# Designing a minibinder against a DUF5615 domain

A tryptophan stands out at this site on a DUF5615 domain-containing protein from the Terrabacteria group, sharing a helix with proline, valine, alanine and histidine side chains.

Target sequence: MKLLLDEMWPPDIAVQLRRHGHDVDAVAARADFRTQPDPVVWAVAQHEARVIVTENVPDFRQMALEYQSQGRVHAGLIFTNNRRHPRHDRRTAGRLVTALLALLASTAVMTGREHWLD

Starting 91-residue minibinder: MSKRKRRRRVFMFIFKASDLKDIDVKEFLKKFPSKKGRTVKLKNGITLQLVKISDDPVFVVVIVYNKKSNKSVKEAEEIAKKVLKKLAKKA

Backbone model:
């Protein structure tokens, strides 16, 4: 499973996950993509076969539905919730790393699916 | 109970430039020297944003903004292809 962290997540999360041997990239570490609209982030994720990790449920769910209406299968979506993973809390990055490591160690299949991060 | 006709305001396509007819890859790269992309505004409430995401092979994301929500996915794809071909047409 390869991940792409959406722009709201600091790139240090991707660095920590890579230190554990996982293929993780971050929109925030790609300056050209950080200023791009969500459809570009979506298209890049599908091209690179990356599961998007994002707090933006409405926009990415709509893009997944459009992809499926074209007979396509997307790489998967991992949604986060600000109540569970509050972005203003300095401890959230470490907790997100821990939660994502647990998911990456599992046998979970994300292809074509939505997953809510505990 | 009637079903509402579903129409999309935004479509997303990815194209491999070498798969499109009449595309000169060298000429295309000159027009897209960076990943900043290009915006093309058409009549009829259609706006396109074109973003090169790879140089070898050349892949381009085309986002079609259909403000009037009046185009099918097939119509939007054909619009995207026509615009790409015009931008990259061989001299």
């Amino acid at each position: 499973m390869k991940l792409l962290l959406d722009e709201m997540w600091p790139p240090d999360i991707a660095v920590q996950l890579r230190r554990h041997g996982h293929d993780v990239d971050a929109v925030a570490a790609r300056a050209d993509f950080r200023t791009q609209p969500d459809p570009v982030v979506w298209a890049v994720a599908q091209h690179e076969a990356r599961v998007i990790v994002t707090e933006n449920v409405p926009d990415f769910r709509q893009m997944a539905l459009e992809y499926q209406s074209q007979g396509r299968v997307h790489a998967g979506l991992i949604f986060t919730n600000n109540r569970r993973h509050p972005r203003h809390d300095r401890r959230t990055a470490g907790r997100l790393v821990t939660a994502l490591l647990a998911l990456l160690a599992s046998t979970a299949v994300m292809t074509g699916r939505e997953h809510w991060l505990d | 109970m009637s079903k509402r006709k579903r129409r999309r305001r935004v479509f997303m396509f990815i194209f491999k430039a070498s798969d499109l007819k009449d595309i000169d890859v060298k000429e295309f790269l000159k027009k897209f020297p960076s990943k900043k992309g290009r915006t093309v505004k058409l009549k009829n409430g259609i706006t396109l944003q074109l973003v090169k995401i790879s140089d070898d092979p050349v892949f381009v994301v085309v986002i079609v903004y259909n403000k009037k929500s009046n185009k099918s996915v097939k119509e939007a794809e054909e619009i995207a292809k026509k615009v790409l071909k015009k931008l990259a047409k061989k001299a």

Every structure and effect here is computed; none comes from a binding measurement. Each trial mutates the binder and is compared with the baseline, the best design so far.

## Trial 1

What does Arg8Asn + Lys36Tyr + Gln49Met + Ile63Lys do? Arg8 forms a salt bridge with target Glu66, Lys36 grazes target Gln36, Gln49 meets target Pro37, and Ile63 covers target Pro39 and Val40.

The variant scores far below the baseline and has no reliable pose. Removing a salt bridge and putting charge on a nonpolar patch are both plausible causes.

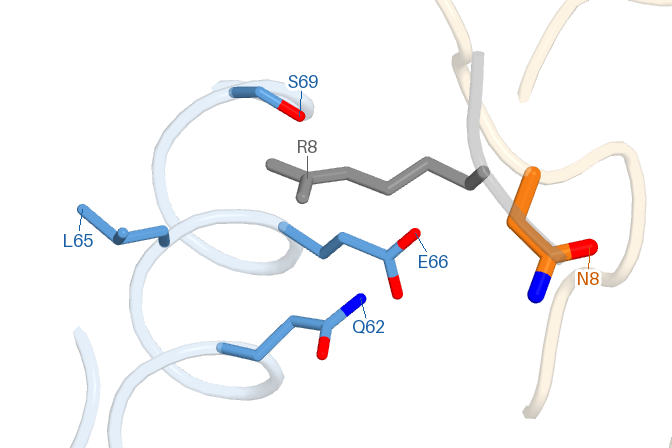
Arg8Asn near target Glu66, with the old side chain gray, the new one orange and target residues blue. The close-ups each come from a single predicted structure, whose polar contacts are dashed; the text follows the consensus of the predictions, so the two can differ.

## Trial 2

How does Lys36Asn + Phe59Leu + Val73Asp fare? Lys36 skims target Gln36, strand residue Phe59 rests against target His47, and helix residue Val73 against target Gln70.

It is predicted to destabilize the complex severely, leaving the binder's placement uncertain. Asp73 may be repelled by nearby target Glu66.

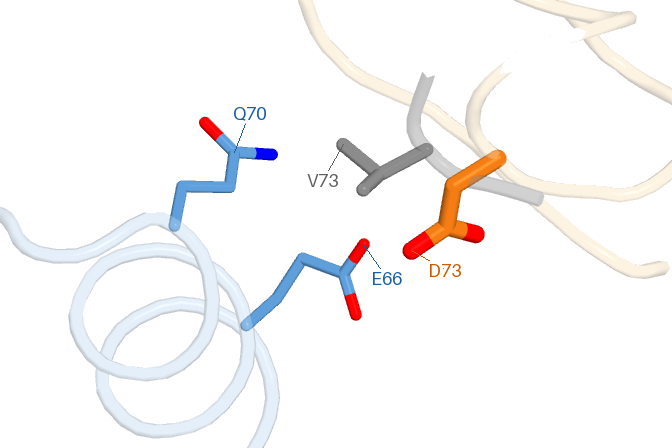
Val73Asp beside target Glu66 and Gln70.

## Trial 3

What follows from Phe11Lys + Lys35Val + Ile63Pro + Val73Arg? The old residues touch target Glu66, Asp32, the Pro39–Val40 patch and Gln70, respectively.

A much weaker binder is expected, with no dependable pose. Proline lacks the backbone NH used in strand pairing, so Pro63 is one suspect.

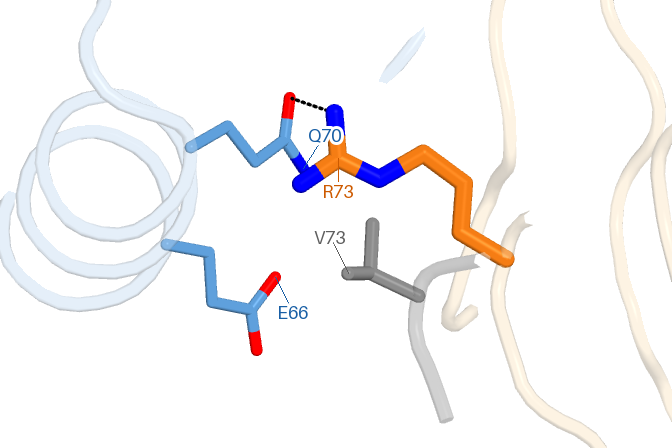
Val73Arg beside target Glu66 and Gln70.

## Trial 4

What is the effect of Arg8Gln + Val10Asp + Ile63Thr? Arg8 pairs with target Glu66, Val10 brushes target Pro39, and Ile63 covers target Pro39 and Val40.

These mutations are expected to reduce affinity, and the pose becomes uncertain. Aspartate and threonine probably suit a proline ring poorly, since it cannot replace their hydrogen bonds to water.

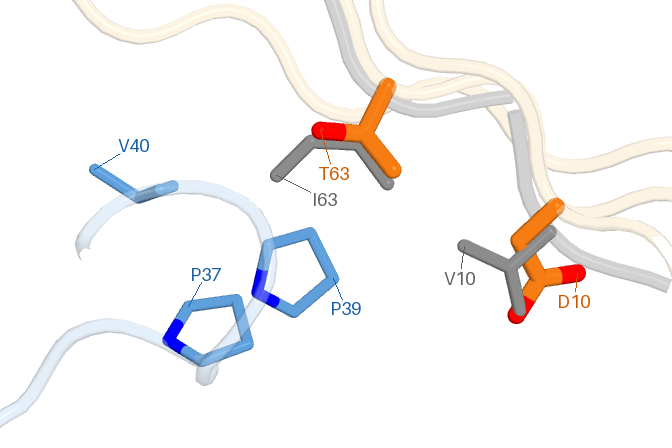
Ile63Thr and Val10Asp laid onto the earlier pose, near target Pro37, Pro39 and Val40.

## Trial 5

How does Arg8Lys + Ile53Tyr + Tyr65Trp compare? Arg8 pairs with target Glu66, strand residue Ile53 touches target Val44 and His47, and Tyr65 grazes target Pro37.

It scores about level with the baseline, which stays. Lys8 only skims target Glu66, Tyr53 keeps target Val44, and Trp65 has no steady partner. The pose shifts, and new backbone hydrogen bonds to target Gln70 and Arg72 may offset lost packing at target Pro37, Val40 and Ala43.

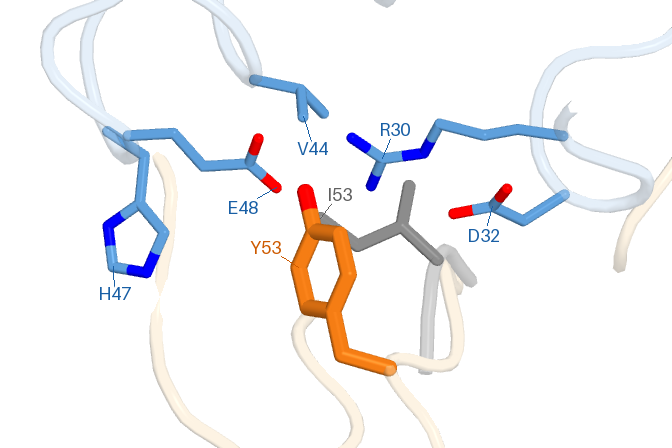
Ile53Tyr near target Val44 and His47, with the old binder laid onto the new pose.

## Trial 6

What happens with Lys36Asp alone? This loop lysine lightly touches target Gln36.

Predicted affinity is essentially unchanged, and the baseline stays. Asp36 makes no lasting contact, and the binder shifts, gaining a backbone hydrogen bond to target Arg72 but losing some packing. The charge here seems to matter little.

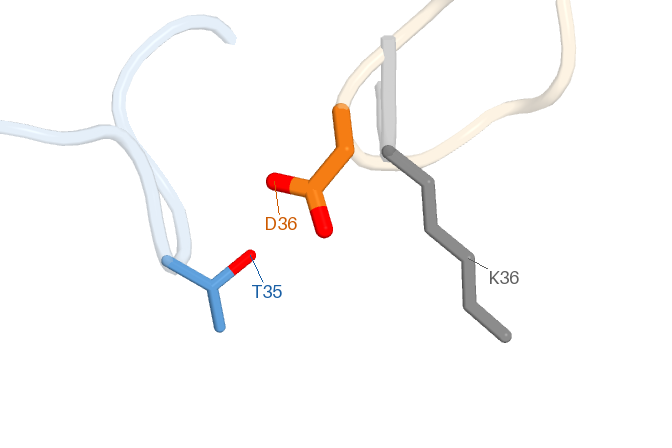
Lys36Asp near target Thr35, with the old binder laid onto the new pose.

## Trial 7

Where does Lys35Met + Val51Ile lead? Loop residue Lys35 lies against target Asp32, and strand residue Val51 against target Val40.

The pair scores below the baseline, without a trustworthy pose. Methionine may be a poor neighbor for the acid, or isoleucine may crowd the target's helix.

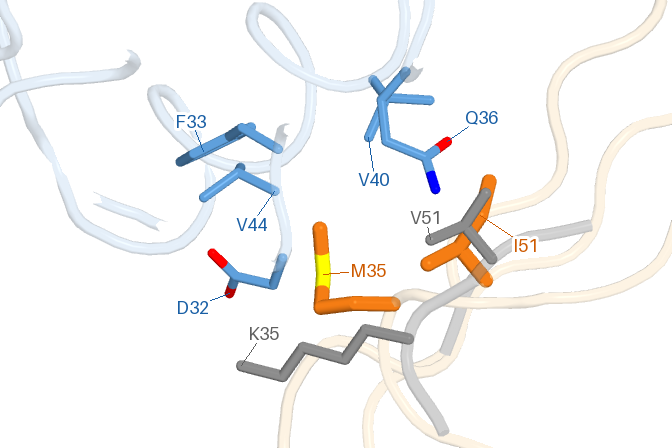
Lys35Met and Val51Ile near target Asp32 and Val40.

## Trial 8

What does Arg4Ile + Gln49Leu bring? Loop residue Arg4 has no steady target partner, while strand residue Gln49 meets target Pro37.

The pair is predicted to stabilize the complex and becomes the baseline. Leu49 keeps the contact, Ile4 makes none, and Val51 leaves target Val40. Leucine plausibly matches the nonpolar ring better than an amide does, though neither mutation is tested alone.

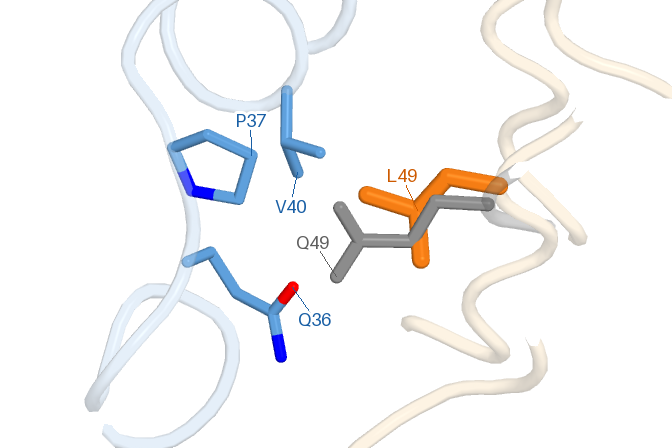
Gln49Leu beside target Gln36, Pro37 and Val40.

## Trial 9

How does the complex respond to Val10Phe + Phe13Asp + Val61Phe? These strand residues touch target Pro39, Arg72 (lightly) and Ala43, respectively.

Affinity is expected to fall sharply, and no convincing pose emerges. The added rings may be too bulky, or Asp13 may upset the binder's sheet.

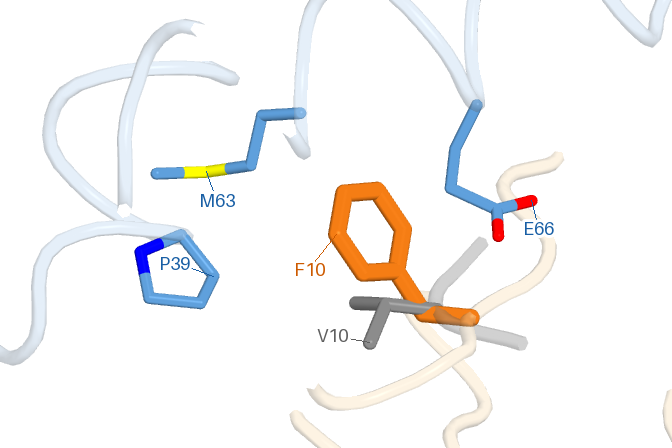
Val10Phe near target Pro39, Met63 and Glu66.

## Trial 10

What does Arg8Met do by itself? In the current baseline, this loop arginine no longer holds a steady target contact.

It is expected to enhance affinity and is carried forward. Met8 grazes target Glu66, and Val73 gains contact with target Arg72. These small changes do not clearly explain the gain, but the original salt bridge appears dispensable here.

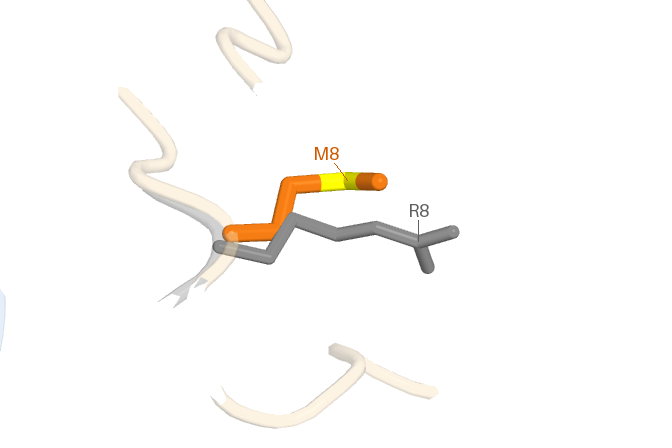
Arg8Met, with no target residue close enough to be drawn.

## Trial 11

What comes of Phe11Asn + Leu49Ile + Val61Ala + Ile63Lys? The old strand residues meet target Gln70, Pro37, Val40 with Ala43, and Pro39 with Val40, respectively.

The variant scores far below the baseline and cannot be placed reliably. As in trial 1, Lys63 brings charge to a nonpolar patch, though the other mutations may contribute.

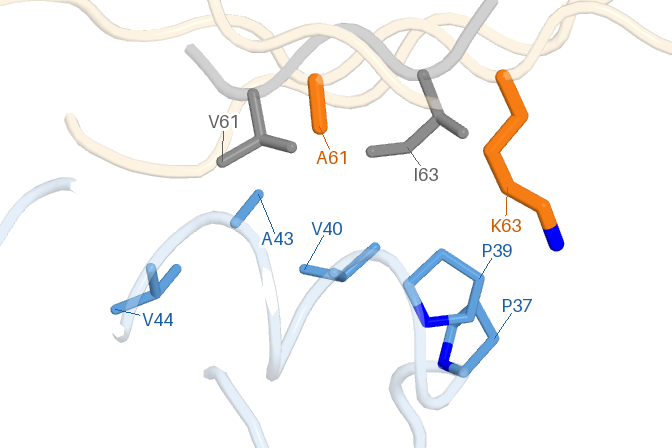
Val61Ala and Ile63Lys facing target Pro39, Val40 and Ala43.

## Trial 12

How does Ser2Val + Phe11Met + Gly37Ala perform? Ser2 brushes target Asp59, Phe11 lies against target Gln70, and Gly37 skims target Gln36.

A weaker binder is expected. Val2 loses contact, Met11 moves to target Glu66, and Ala37 still skims target Gln36. Despite some added packing elsewhere, Val10 loses its backbone hydrogen bond to target Gln70, which may account for part of the decline.

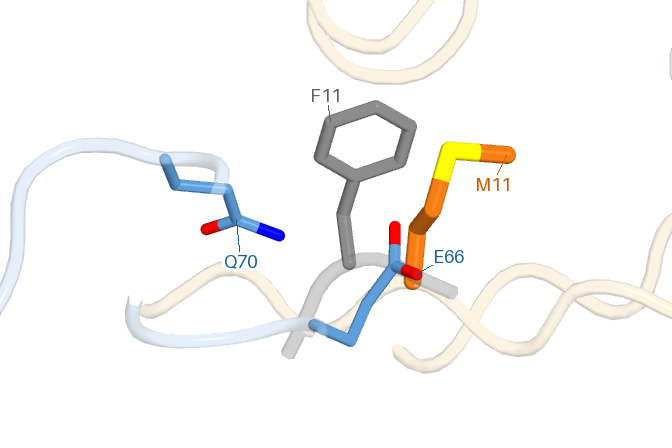
Phe11Met near target Glu66 and Gln70.

## Trial 13

What does Ile4Thr + Tyr65Trp change? Ile4 has no steady target contact, and strand residue Tyr65 grazes target Pro39.

The pair is predicted to destabilize the complex greatly. Neither new residue holds the target; Met12 loses target Met63 while Ile14 gains target Ala43. The contacts do not explain so large a drop.

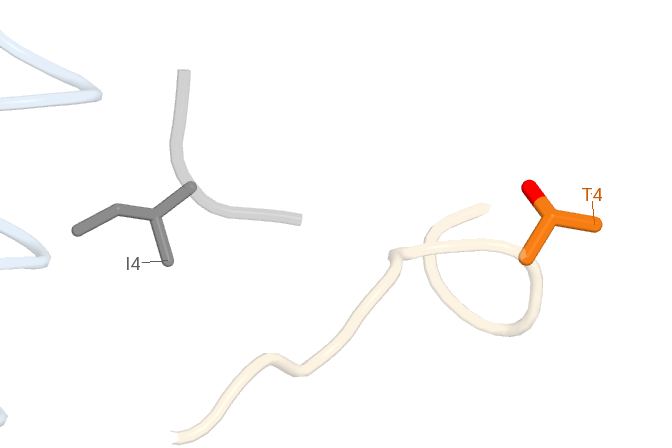
Ile4Thr, with the old binder laid onto the new pose and no target residue close enough to draw.

## Trial 14

What is the result of Ser2Leu + Lys35Gly? Ser2 brushes target Asp59, while Lys35 touches target Asp32 and hydrogen-bonds through its backbone to target Gln36.

The score hardly moves, so the baseline stays. Leu2 grazes target Pro37, and Ile4 and Tyr65 settle against target Pro39. Gly35 keeps the hydrogen bond, suggesting that the backbone matters more here than the side chain.

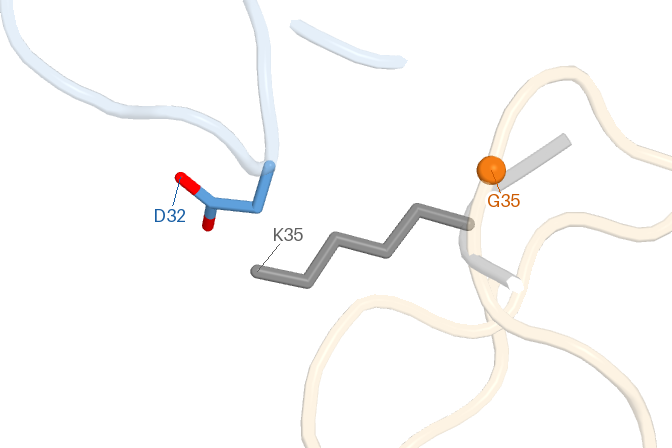
Lys35Gly near target Asp32.

## Trial 15

How does Met12Val + Phe59Val + Ile63Val turn out? Met12 touches target Pro39, Trp42, Met63 and Tyr67, with a backbone hydrogen bond to target Arg72. Phe59 meets target His47, and Ile63 covers target Pro39 and Val40.

This variant scores above the baseline and replaces it. In a shifted pose, Val12 keeps target Pro39 and Trp42 and hydrogen-bonds through its backbone to target Gln70. Val59 retains target His47, and Val63 target Pro39. Valines favor strands and, being small, may together let the sheet sit closer to the target's helix.

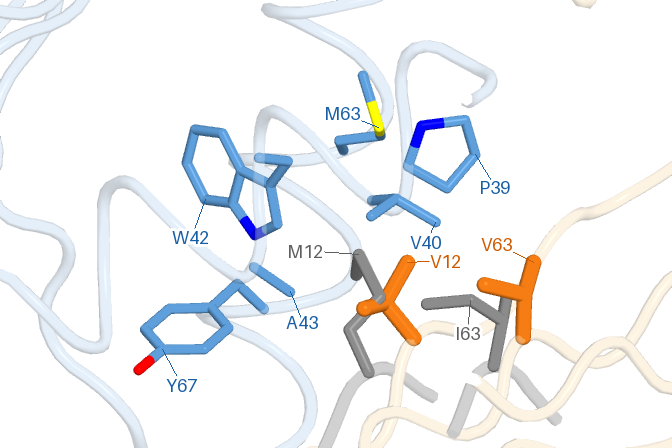
Met12Val and Ile63Val near target Pro39, Val40, Trp42 and Met63.

## Trial 16

What does Lys35Val + Ser54Asp + Tyr65Gln + Val73Ala do? Lys35 now forms a salt bridge with target Asp32, close to the like-charged target Arg30. Ser54 meets target His47, Tyr65 skims target Pro37 and Pro39, and Val73 touches target Gln70.

It is expected to be a far weaker binder, with no credible pose. Branched Val35, also present in trial 3, may restrict the loop's backbone, but the cause is not isolated.

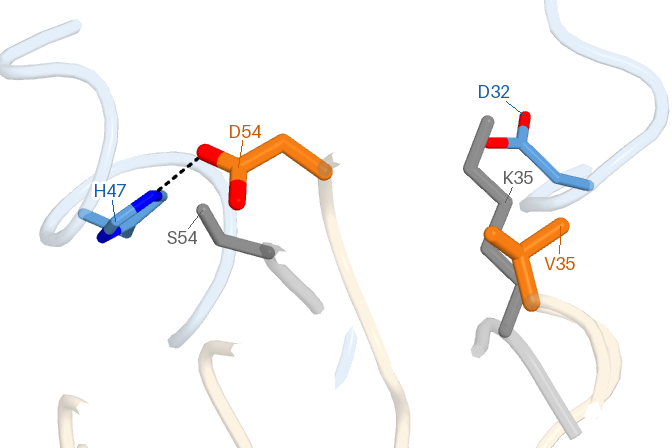
Lys35Val and Ser54Asp near target Asp32 and His47.

## Trial 17

What follows from Lys30Arg + Lys35Gly + Val61Ala + Val73Pro? Helix residue Lys30 has no steady partner, Lys35 pairs with target Asp32 near target Arg30, Val61 touches target Ala43, and Val73 meets target Gln70.

The set is predicted to stabilize the complex and becomes the baseline. The binder's Arg30 makes no lasting contact, Ala61 grazes target Ala43, and Pro73 keeps target Gln70. Gly35 and Lys36 form backbone hydrogen bonds to target Gln36, while Val12 gains target Ala43. Glycine may ease the loop into place, though it also appears in the neutral trial 14, so the credit stays with the set.

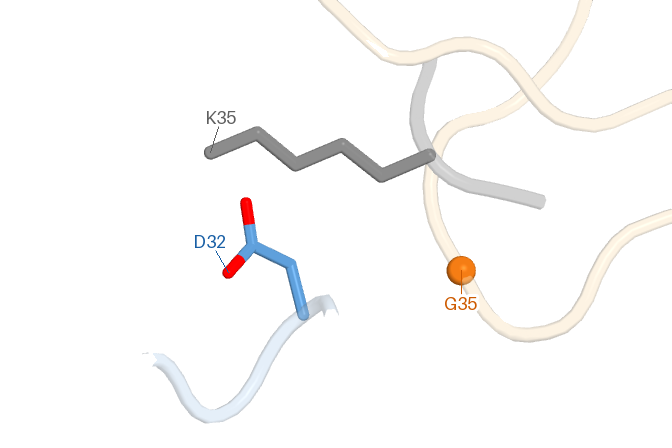
Lys35Gly beside target Asp32.

## Trial 18

How does Ser2Pro + Ile4Phe + Met8Glu + Pro73Val compare? Ser2 touches target Pro37, Ile4 target Asp59 and Met63, and Pro73 target Gln70. The backbones of Ile4 and Met8 hydrogen-bond to target Asp59 and Gln62, respectively.

Expected affinity is about the same, and the baseline stays. Pro2 and Glu8 lose contact, Phe4 lies against target Asp59 and Gln62, and Val73 against target Ser69 and Gln70. New packing may balance the lost hydrogen bonds.

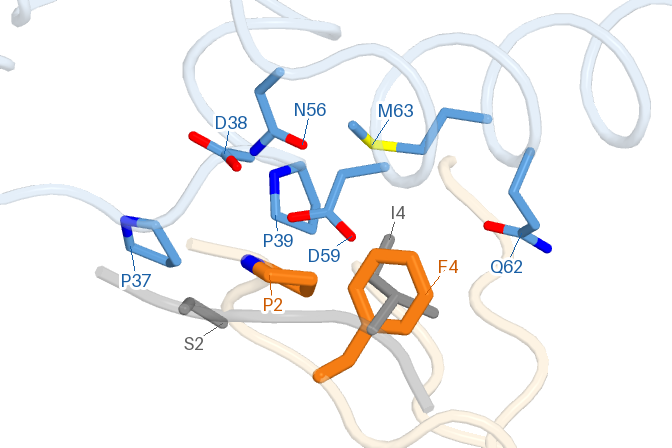
Ile4Phe and Ser2Pro near target Pro37, Asp59, Gln62 and Met63.

## Trial 19

What is the effect of Met1Ser + Asp56Glu + Asn66Asp? None of these binder residues holds a steady target contact.

The variant scores on a par with the baseline, which stays. The new residues also make no lasting contact, which probably explains the result.

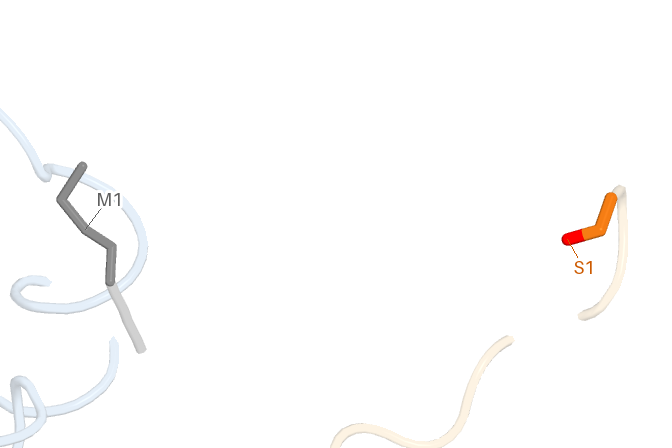
Met1Ser, with the old binder laid onto the new pose and no target residue close enough to draw.

## What this target wants

The best design comes from trial 17 and carries the mutations of trials 8, 10 and 15 as well. It scores far above the start, with a confidently predicted interface.

Final sequence: MSKIKRRMRVFVFIFKASDLKDIDVKEFLRKFPSGKGRTVKLKNGITLLLVKISDDPVVVAVVVYNKKSNKSPKEAEEIAKKVLKKLAKKA

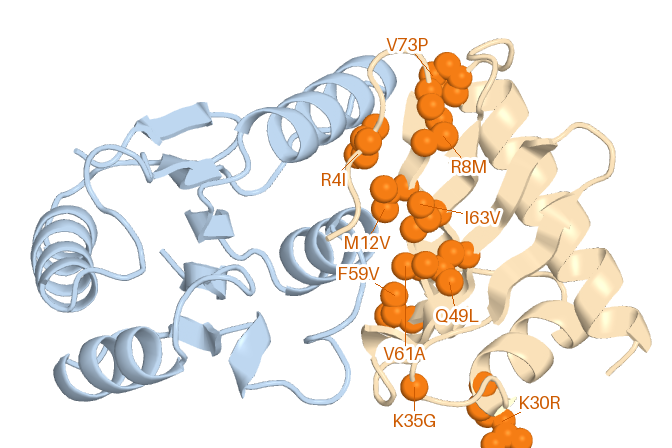
The final complex, with the target pale blue, the binder pale orange and side chains that differ from the start as orange spheres.

The predictions favor a sheet of modest nonpolar side chains against the target's helix. Binder Val10, Val12 and Val63 gather around target Pro39, with Val12 also reaching target Trp42 and, alongside Ile14, target Ala43. Leu49 covers target Pro37, Val51 target Val40, and Val59 target His47, while Ile53 spans target Phe33, Ala43, Val44 and His47.

Around this core, the favored design uses backbone hydrogen bonds: binder Gly35 and Lys36 to target Gln36, Ile4 to target Asp59, and Met8 to target Gln62. Arg9 supplies a salt bridge to target Glu66, and proline or valine at binder position 73 suits target Gln70.

The predictions disfavor variants with polar residues or proline at binder position 63, aspartate at 10, phenylalanine at 10 and 61, valine or methionine at 35, or charge at 73. Each of these appears only alongside other mutations, so they are patterns to avoid rather than isolated causes.